The target is the acyl carrier protein of Fructilactobacillus fructivorans.

Target sequence: MDREIVFKKVAEITSNRFKVPVDKVTDDLNFTNDLGADFIDMAGFIVELEDEFGDVFTSENTENISDVSDLVDVIIRDTDPKSKKHISKK

Starting minibinder sequence: PSPAMRAVAEQAEQIYNLLSENREYIVESAKKLPKEDREAFDRVYALVGERENADRYVDYLAKEGSEEEIQEQKQLLFHVLLNIVRILREKAAQ

In silico complex, binder last:
């Protein structure tokens, strides 16, 4: 998936959920430091993102998400062909 | 305390608070989770579902937990927190 498309979708969801103008949502926007998000806020945000992007988040890949770029990178990385092989073979 | 231990303590408190506010709904809804998620929920519920248990759990990990154990608990707690939030989001949509 193209990074610009993912970023725009993430920015829209961030803007709506945290009540910030979408043009203020940058790659460097930090959820805790800039938006005051706690773990409940982040959990709710991740669940909303799963509605948009599917089951891309695990406990392991979410524990170190700090800013918007971290989040976009997780989403883009999950669309890698290697990730699809994990699902198709057991 | 380490950053991971602070995260465990915060997550344990948040899970306890959510359960205190919506206990019956969350517990009944958790029965509908896939087996692995329900088992994770049940483990966390036993640890932090009651105030005294949550305090004992956090104190034990802070005093006795290895860094590896604390990281594993941090991940377990967040996994269950995600499922509780999914449950509560579904309730709010009704």
């Amino acid at each position: 998936m193209d990074r610009e498309i993912v970023f725009k979708k993430v920015a829209e969801i961030t803007s709506n959920r945290f009540k910030v103008p979408v043009d203020k949502v940058t790659d460097d926007l930090n959820f805790t430091n800039d938006l005051g998000a706690d773990f409940i806020d982040m959990a709710g945000f991740i669940v909303e993102l799963e509605d948009e992007f599917g089951d891309v988040f695990t406990s392991e890949n979410t524990e170190n998400i700090s800013d918007v770029s971290d989040l976009v990178d997780v989403i883009i990385r999950d669309t890698d062909p290697k990730s699809k092989k994990h699902i198709s073979k057991k | 305390p380490s950053p991971a231990m602070r995260a465990v303590a915060e997550q344990a408190e948040q899970i306890y608070n959510l359960l205190s506010e919506n206990r019956e709904y969350i517990v009944e809804s958790a029965k509908k989770l896939p087996k692995e998620d329900r088992e994770a929920f049940d483990r966390v519920y036993a640890l932090v579902g009651e105030r005294e248990n949550a305090d004992r759990y956090v104190d034990y990990l802070a005093k006795e937990g290895s860094e590896e154990e604390i990281q594993e608990q941090k991940q377990l707690l967040f996994h269950v927190l995600l499922n509780i939030v999914r449950i509560l989001r579904e309730k709010a949509a009704q």

All structures and outcomes described here are computed predictions that have not been verified by measurement.

## Mutant 1: E10N

The starting design serves as the first parent sequence, the best design so far. Its Glu10, in helix 1, rests against the target's Phe39. Does the E10N mutant bind better or worse?

Prediction: Neither; modelled binding is about the same, and the parent sequence stays. Asn10 only grazes Phe39, and the binder shifts. Its Phe78 leaves the target's Phe39, Ala43 and Ile46 for Thr58 and Ser59, while its Leu82 picks up the target's Val47. The new contacts may offset the lost ones.

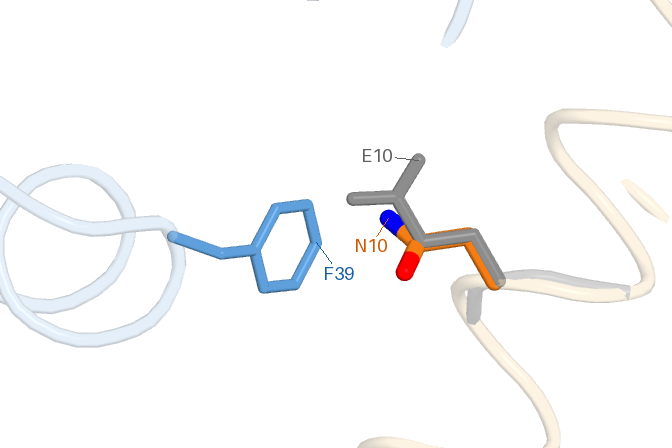
E10N near the target's Phe39, with the old binder laid onto the new pose, the old side chain in gray, the new one in orange and the target in blue. These views use one predicted model apiece and draw its polar contacts as dashes; the text counts only contacts that most of the models share.

## Mutant 2: Q75R and R89K

In binder helix 5, Gln75 touches the target's Ser59 and hydrogen-bonds to Glu63. The binder's Arg89, further along, lies against the target's Glu48 and forms a salt bridge with Asp51. Gain, loss or no change from Q75R with R89K?

Prediction: A gain in computed binding, so both substitutions are carried forward. Arg75 forms a salt bridge with Glu63, while Lys89 keeps the bridge to Asp51 and touches the target's Val47. The binder's Leu81 also reaches the target's Ile40. Giving the acidic Glu63 a positive partner is a plausible reason, though neither substitution is tested alone.

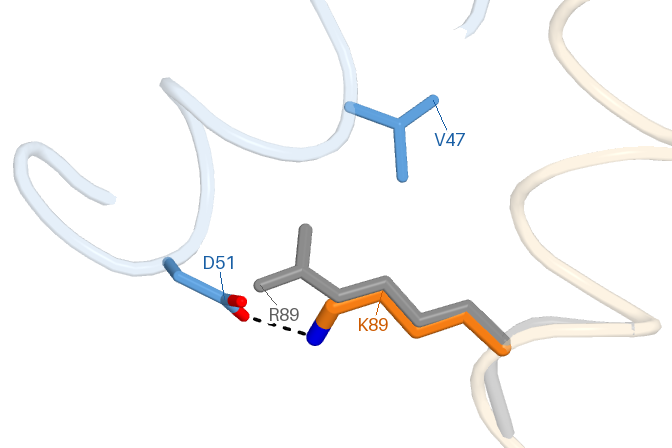
R89K with the target's Val47 and Asp51, the old binder laid onto the new pose.

## Mutant 3: R75N and L81W

The binder's Arg75 pairs with the target's Glu63, and its Leu81, also in helix 5, sits against the target's Phe39, Ile40 and Ala43. Do R75N and L81W weaken or strengthen the binder's grip?

Prediction: They are expected to weaken it greatly, and neither is kept. The binder can no longer be placed reliably, so its new contacts are unknown. Asparagine cannot form a salt bridge, and tryptophan may be too bulky for the space leucine fills. Either or both could be responsible.

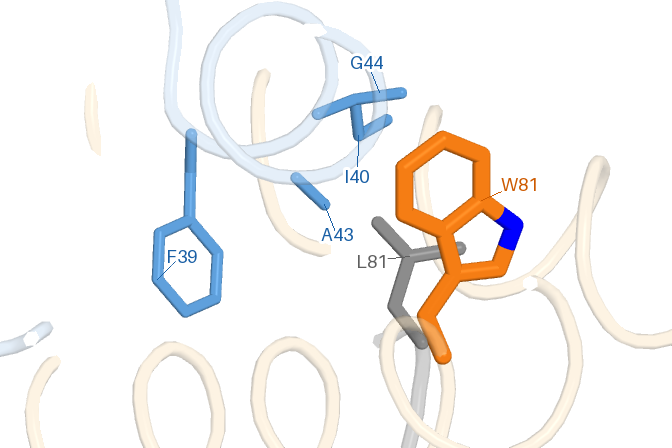
L81W with the target's Phe39, Ile40, Ala43 and Gly44.

## Mutant 4: I15V and L82Y

Ile15, in binder helix 1, has no consistent contact with the target. Leu82, in helix 5, lies against the target's Ala43 and Ile46. Is binding gained or reduced with I15V and L82Y?

Prediction: Modelled binding is sharply reduced, and the parent sequence stays. No dependable bound arrangement emerges. Tyrosine's large ring and polar tip may fit poorly against this nonpolar stretch of target helix, although I15V could contribute by loosening the binder's own packing.

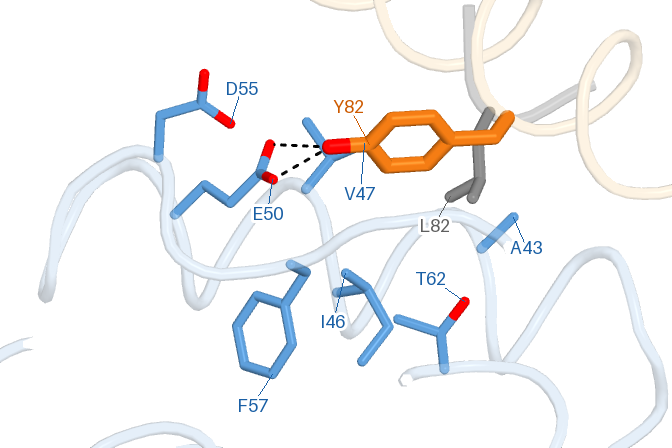
L82Y with nearby target residues, including Ala43, Ile46, Val47 and Glu50.

## Mutant 5: R56A and L82I

Arg56, in binder helix 4, makes no lasting contact with the target, while the binder's Leu82 touches the target's Ala43 and Ile46. What is the impact of R56A and L82I on binding strength?

Prediction: Computed binding strength increases, and both substitutions join the parent sequence. Ile82 keeps leucine's partners, Ala56 has no steady partner on the target, and the binder's Val85 loses a contact with the target's Val47. These contacts do not explain the gain. Isoleucine's shape may fit better, or alanine may suit helix 4, but the two effects cannot be separated.

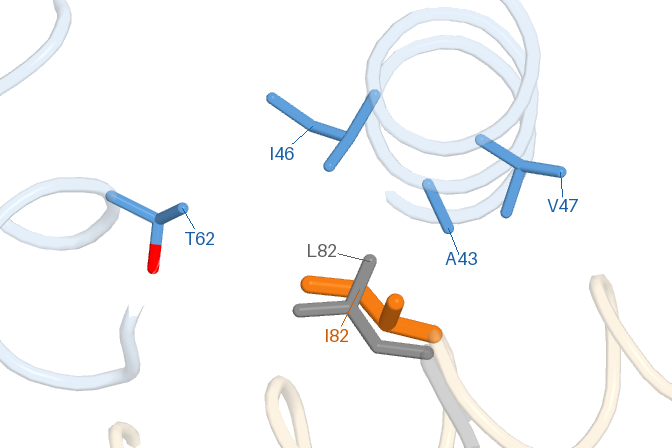
L82I with the target's Ala43, Ile46, Val47 and Thr62.

## Mutant 6: N83L

The binder's Asn83 sits in helix 5 beside Ile82 but does not consistently touch the target. Is binding lower or higher after N83L?

Prediction: Expected binding is higher, and N83L is carried forward. Leu83 has no steady target contact either, so the benefit appears indirect. Leucine favors helices more than asparagine does and may stabilize the one that carries much of the interface.

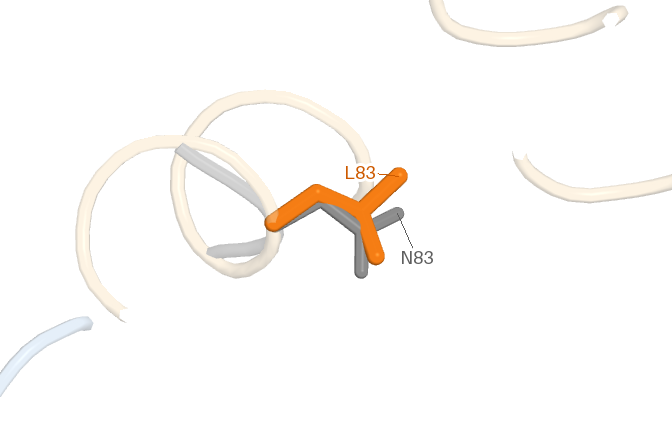
N83L, with no target residue close enough to be drawn.

## Mutant 7: Q14L

Gln14, in binder helix 1, hydrogen-bonds to the target's Asp38 and leans on Ile40. For someone deciding whether to order the Q14L mutant, does it bind better or worse than the parent sequence?

Prediction: Neither; computed binding is about the same, so Gln14 stays. Leu14 still touches Ile40 but cannot make the hydrogen bond, and the binder's Leu81 loses its own contact with Ile40. The hydrogen bond may be worth little, or leucine's greasier surface may compensate.

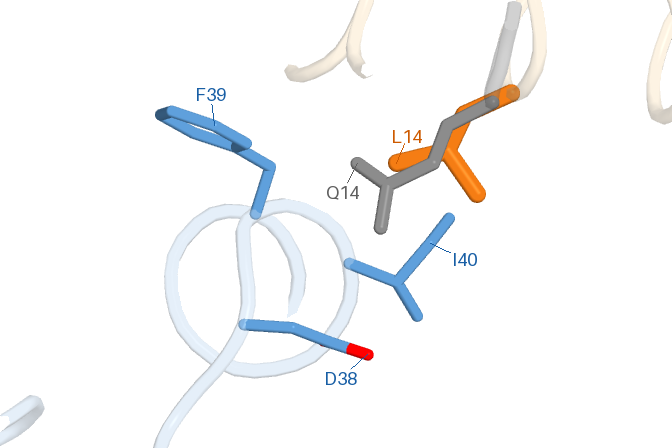
Q14L with the target's Asp38, Phe39 and Ile40.

## Mutant 8: R75Q and I82N

On binder helix 5, Arg75 forms a salt bridge with the target's Glu63, and Ile82 covers the target's Ala43 and Ile46. Gain, loss or no change from R75Q with I82N?

Prediction: A large loss of modelled binding; both substitutions are dropped. The binder's position becomes too uncertain to assign contacts. The starting design docks with Gln75, so suspicion falls more on the polar Asn82 facing a nonpolar patch, though losing the salt bridge may add to the cost.

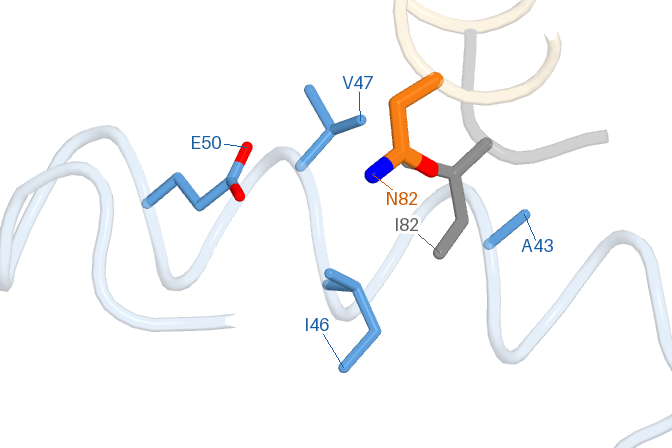
I82N with the target's Ala43, Ile46, Val47 and Glu50.

## Mutant 9: L81E and R86L

The binder's Leu81 contacts the target's Phe39, Ile40 and Ala43. Its Arg86, also in helix 5, lies against the target's Val47, hydrogen-bonds to that residue's backbone, and forms salt bridges with Glu50 and Asp51. Do L81E and R86L loosen or tighten the grip?

Prediction: They loosen the predicted grip severely, and the parent sequence stands. No trustworthy pose is found. Glutamate would press a charge against nonpolar side chains, while leucine would leave an acidic patch without arginine's positive charge. Both mismatches are plausible causes.

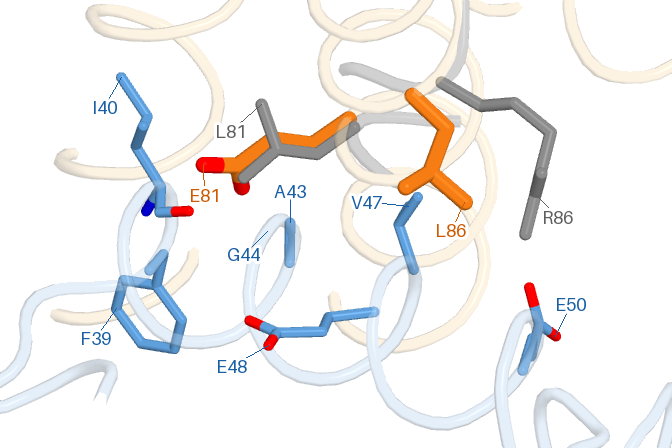
R86L and L81E laid onto the parent's pose, with target residues including Phe39, Ile40, Ala43, Val47 and Glu50.

## Mutant 10: I82F and R86D

The binder's Ile82 meets the target's Ala43 and Ile46. One helical turn later, its Arg86 engages the target's Val47, Glu50 and Asp51. Is binding gained or reduced with I82F and R86D?

Prediction: Expected binding is greatly reduced, and neither substitution is kept. The complex is too uncertain for new contacts to be read. Asp86 would probably repel Glu50 and Asp51, and Phe82 may crowd the target's helix, as suggested for tyrosine at that position.

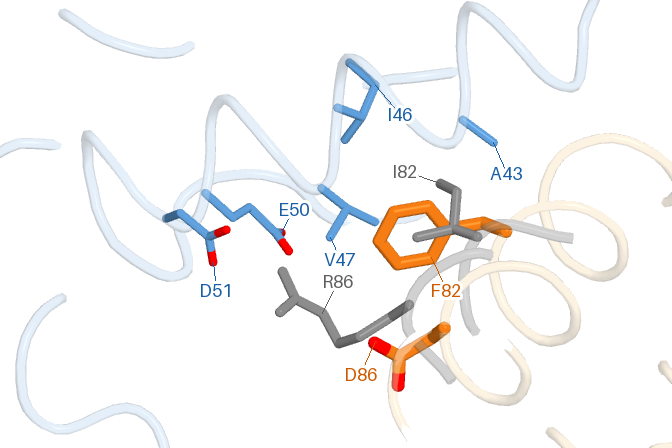
I82F and R86D with the target's Ala43, Ile46, Val47, Glu50 and Asp51.

## Mutant 11: E10N

In the current parent sequence, Glu10 of helix 1 touches the target's Phe39 and lies near the target's Asp38, which is also negative. What impact does E10N have on binding strength in this setting?

Prediction: Modelled binding strength decreases, so Glu10 stays. Asn10 keeps the Phe39 contact and removes the pairing of like charges, so the contacts do not account for the loss. The same substitution is neutral in the starting design, which suggests that its effect depends on the rest of the binder.

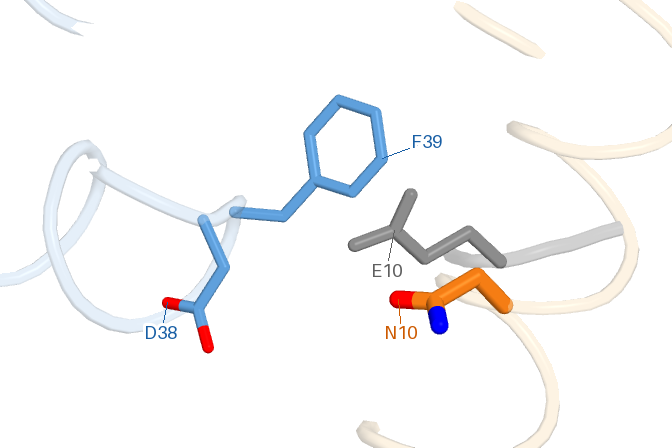
E10N with the target's Asp38 and Phe39.

## Mutant 12: R86M

Arg86, in binder helix 5, holds the target's Val47 and bridges to Glu50 and Asp51. Is binding lower or higher after R86M alone?

Prediction: Computed binding is far lower, and the parent sequence is unchanged. The binder shifts, leaving Met86 just brushing the target's Ile46. The binder's Leu18 and Leu81 lose the target's Ile40 and Ala43, respectively, and its Glu10 moves away from the target's Asp38. Methionine is long and flexible but uncharged, which suggests that arginine's polar contacts matter beyond its reach.

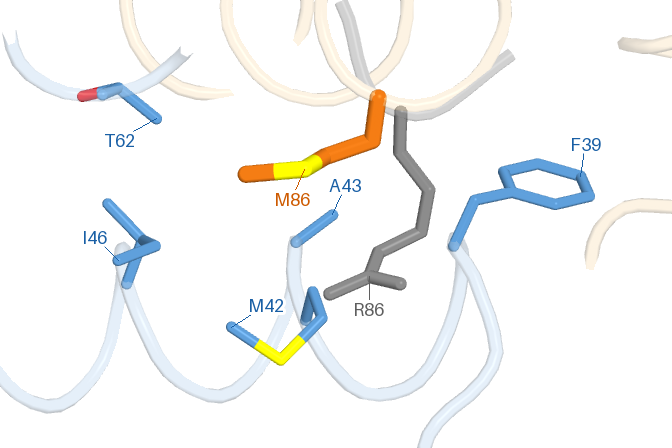
R86M with the target's Phe39, Met42, Ala43, Ile46 and Thr62, the old binder laid onto the new pose.

## Mutant 13: Q71N and K89Y

Toward opposite ends of binder helix 5, Gln71 skims the target's Glu63 and Lys89 forms a salt bridge with the target's Asp51. Does a mutant with Q71N and K89Y bind better or worse than the parent sequence?

Prediction: Worse; predicted binding drops, and neither substitution is retained. Asn71 has no stable contact with the target, and Tyr89 rests on the target's Val47 with no bridge to Asp51. The lost charge pair is the likelier cause, though Q71N cannot be excluded.

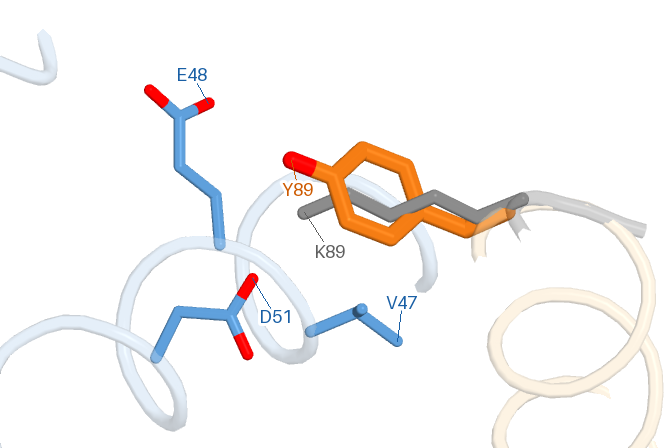
K89Y with the target's Val47, Glu48 and Asp51.

## Mutant 14: R86Q

The binder's Arg86 offers a positive charge to the target's Glu50 and Asp51, while touching Val47 and hydrogen-bonding to its backbone. Gain, loss or no change from R86Q?

Prediction: A loss of expected binding, so Arg86 stays. Gln86 still touches Val47 but makes neither the salt bridges nor the backbone hydrogen bond. A neutral polar group seems an inadequate replacement for a positive one at this acidic patch.

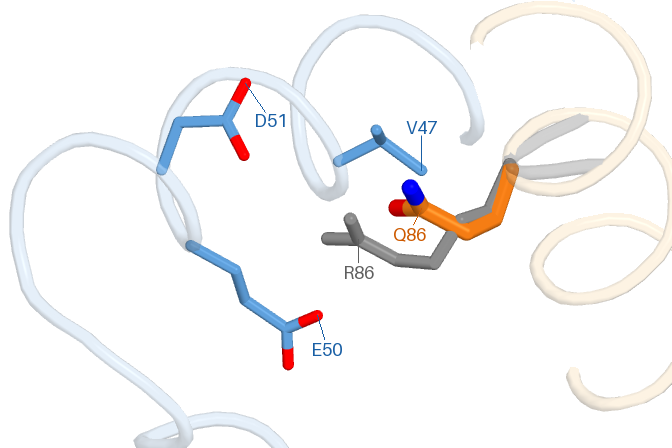
R86Q with the target's Val47, Glu50 and Asp51.

## Mutant 15: F78W and R86L

Phe78, in binder helix 5, nestles among the target's Phe39, Met42, Ala43 and Ile46. The binder's Arg86 contacts the target's Val47, Glu50 and Asp51. Would F78W with R86L weaken or strengthen the grip?

Prediction: The modelled grip weakens drastically, and both substitutions are set aside. The binder has no reliable placement. Tryptophan may overfill the hydrophobic site, but replacing Arg86 can be very costly by itself, so this mutant says little about F78W alone.

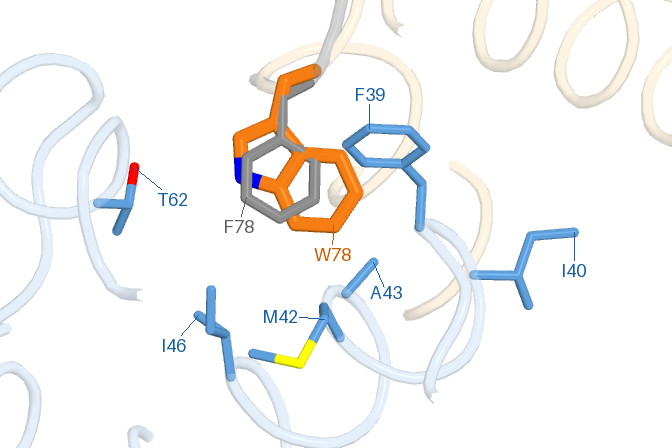
F78W laid onto the parent's pose, with target residues including Phe39, Met42, Ala43 and Ile46.

## Mutant 16: R86Y

The binder's Arg86 lies along the target's Val47, bonding to its backbone and pairing with Glu50 and Asp51. Is binding gained or reduced with R86Y?

Prediction: Computed binding is reduced, and the parent sequence stays. Like glutamine, Tyr86 keeps contact with Val47 but loses the polar interactions, which probably explains the drop. Both fare better than methionine, perhaps because they preserve that contact and the pose.

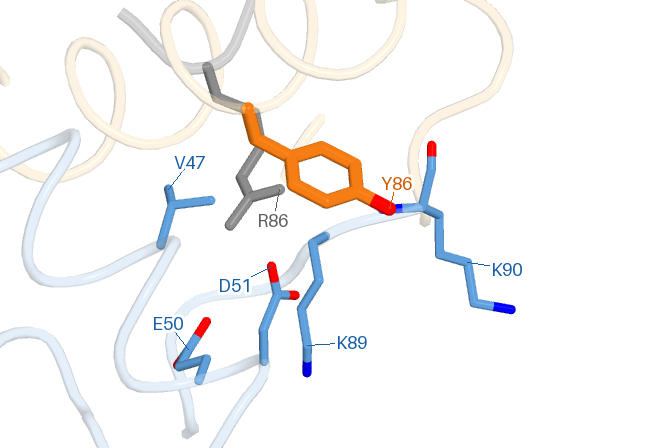
R86Y with the target's Val47, Glu50 and Asp51 and the target's own Lys89 and Lys90.

## What this target wants from a binder

The best design overall is mutant 6, which carries R56A, Q75R, L82I, N83L and R89K and is predicted to bind far better than the starting design.

Final sequence: PSPAMRAVAEQAEQIYNLLSENREYIVESAKKLPKEDREAFDRVYALVGERENADAYVDYLAKEGSEEEIQEQKRLLFHVLILIVRILKEKAAQ

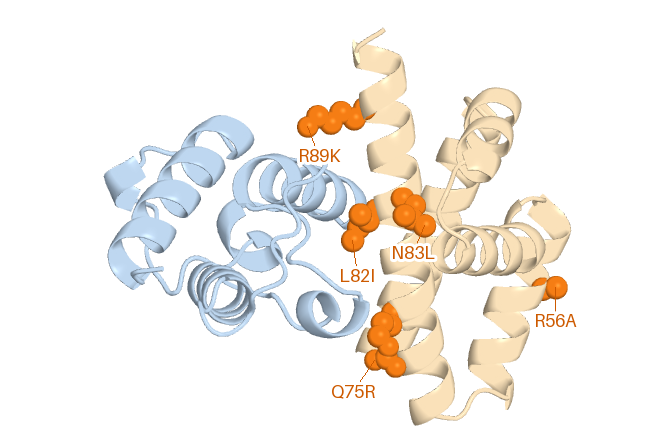
The final complex, with the target in pale blue, the binder in pale orange and the side chains that differ from the start as orange spheres.

The predictions favor a hydrophobic center flanked by positive charges. On binder helix 5, Phe78, Leu81, Ile82 and Val85 together cover the target's Phe39, Ile40, Met42, Ala43 and Ile46. Medium-sized aliphatic side chains appear to suit positions 81 and 82. Aromatic, polar or charged replacements there look best avoided, although each is seen only alongside another substitution.

Among the binder's charges, Arg86 has the clearest support: it pairs with the target's Glu50 and Asp51, and every replacement tried lowers predicted binding. Paired substitutions also point toward arginine at 75, facing the target's Glu63, and a positive residue at 89, facing Asp51. The predictions discourage removing these charges.

Binder helix 1 completes the interface, with Ala7, Glu10 and Gln11 on the target's Phe39, and Gln14 and Leu18 on the target's Ile40. Position 14 tolerates leucine, while the improved design prefers glutamate to asparagine at 10. Outside the direct contacts, the predictions favor leucine over asparagine at binder position 83, possibly because it steadies the main binding helix.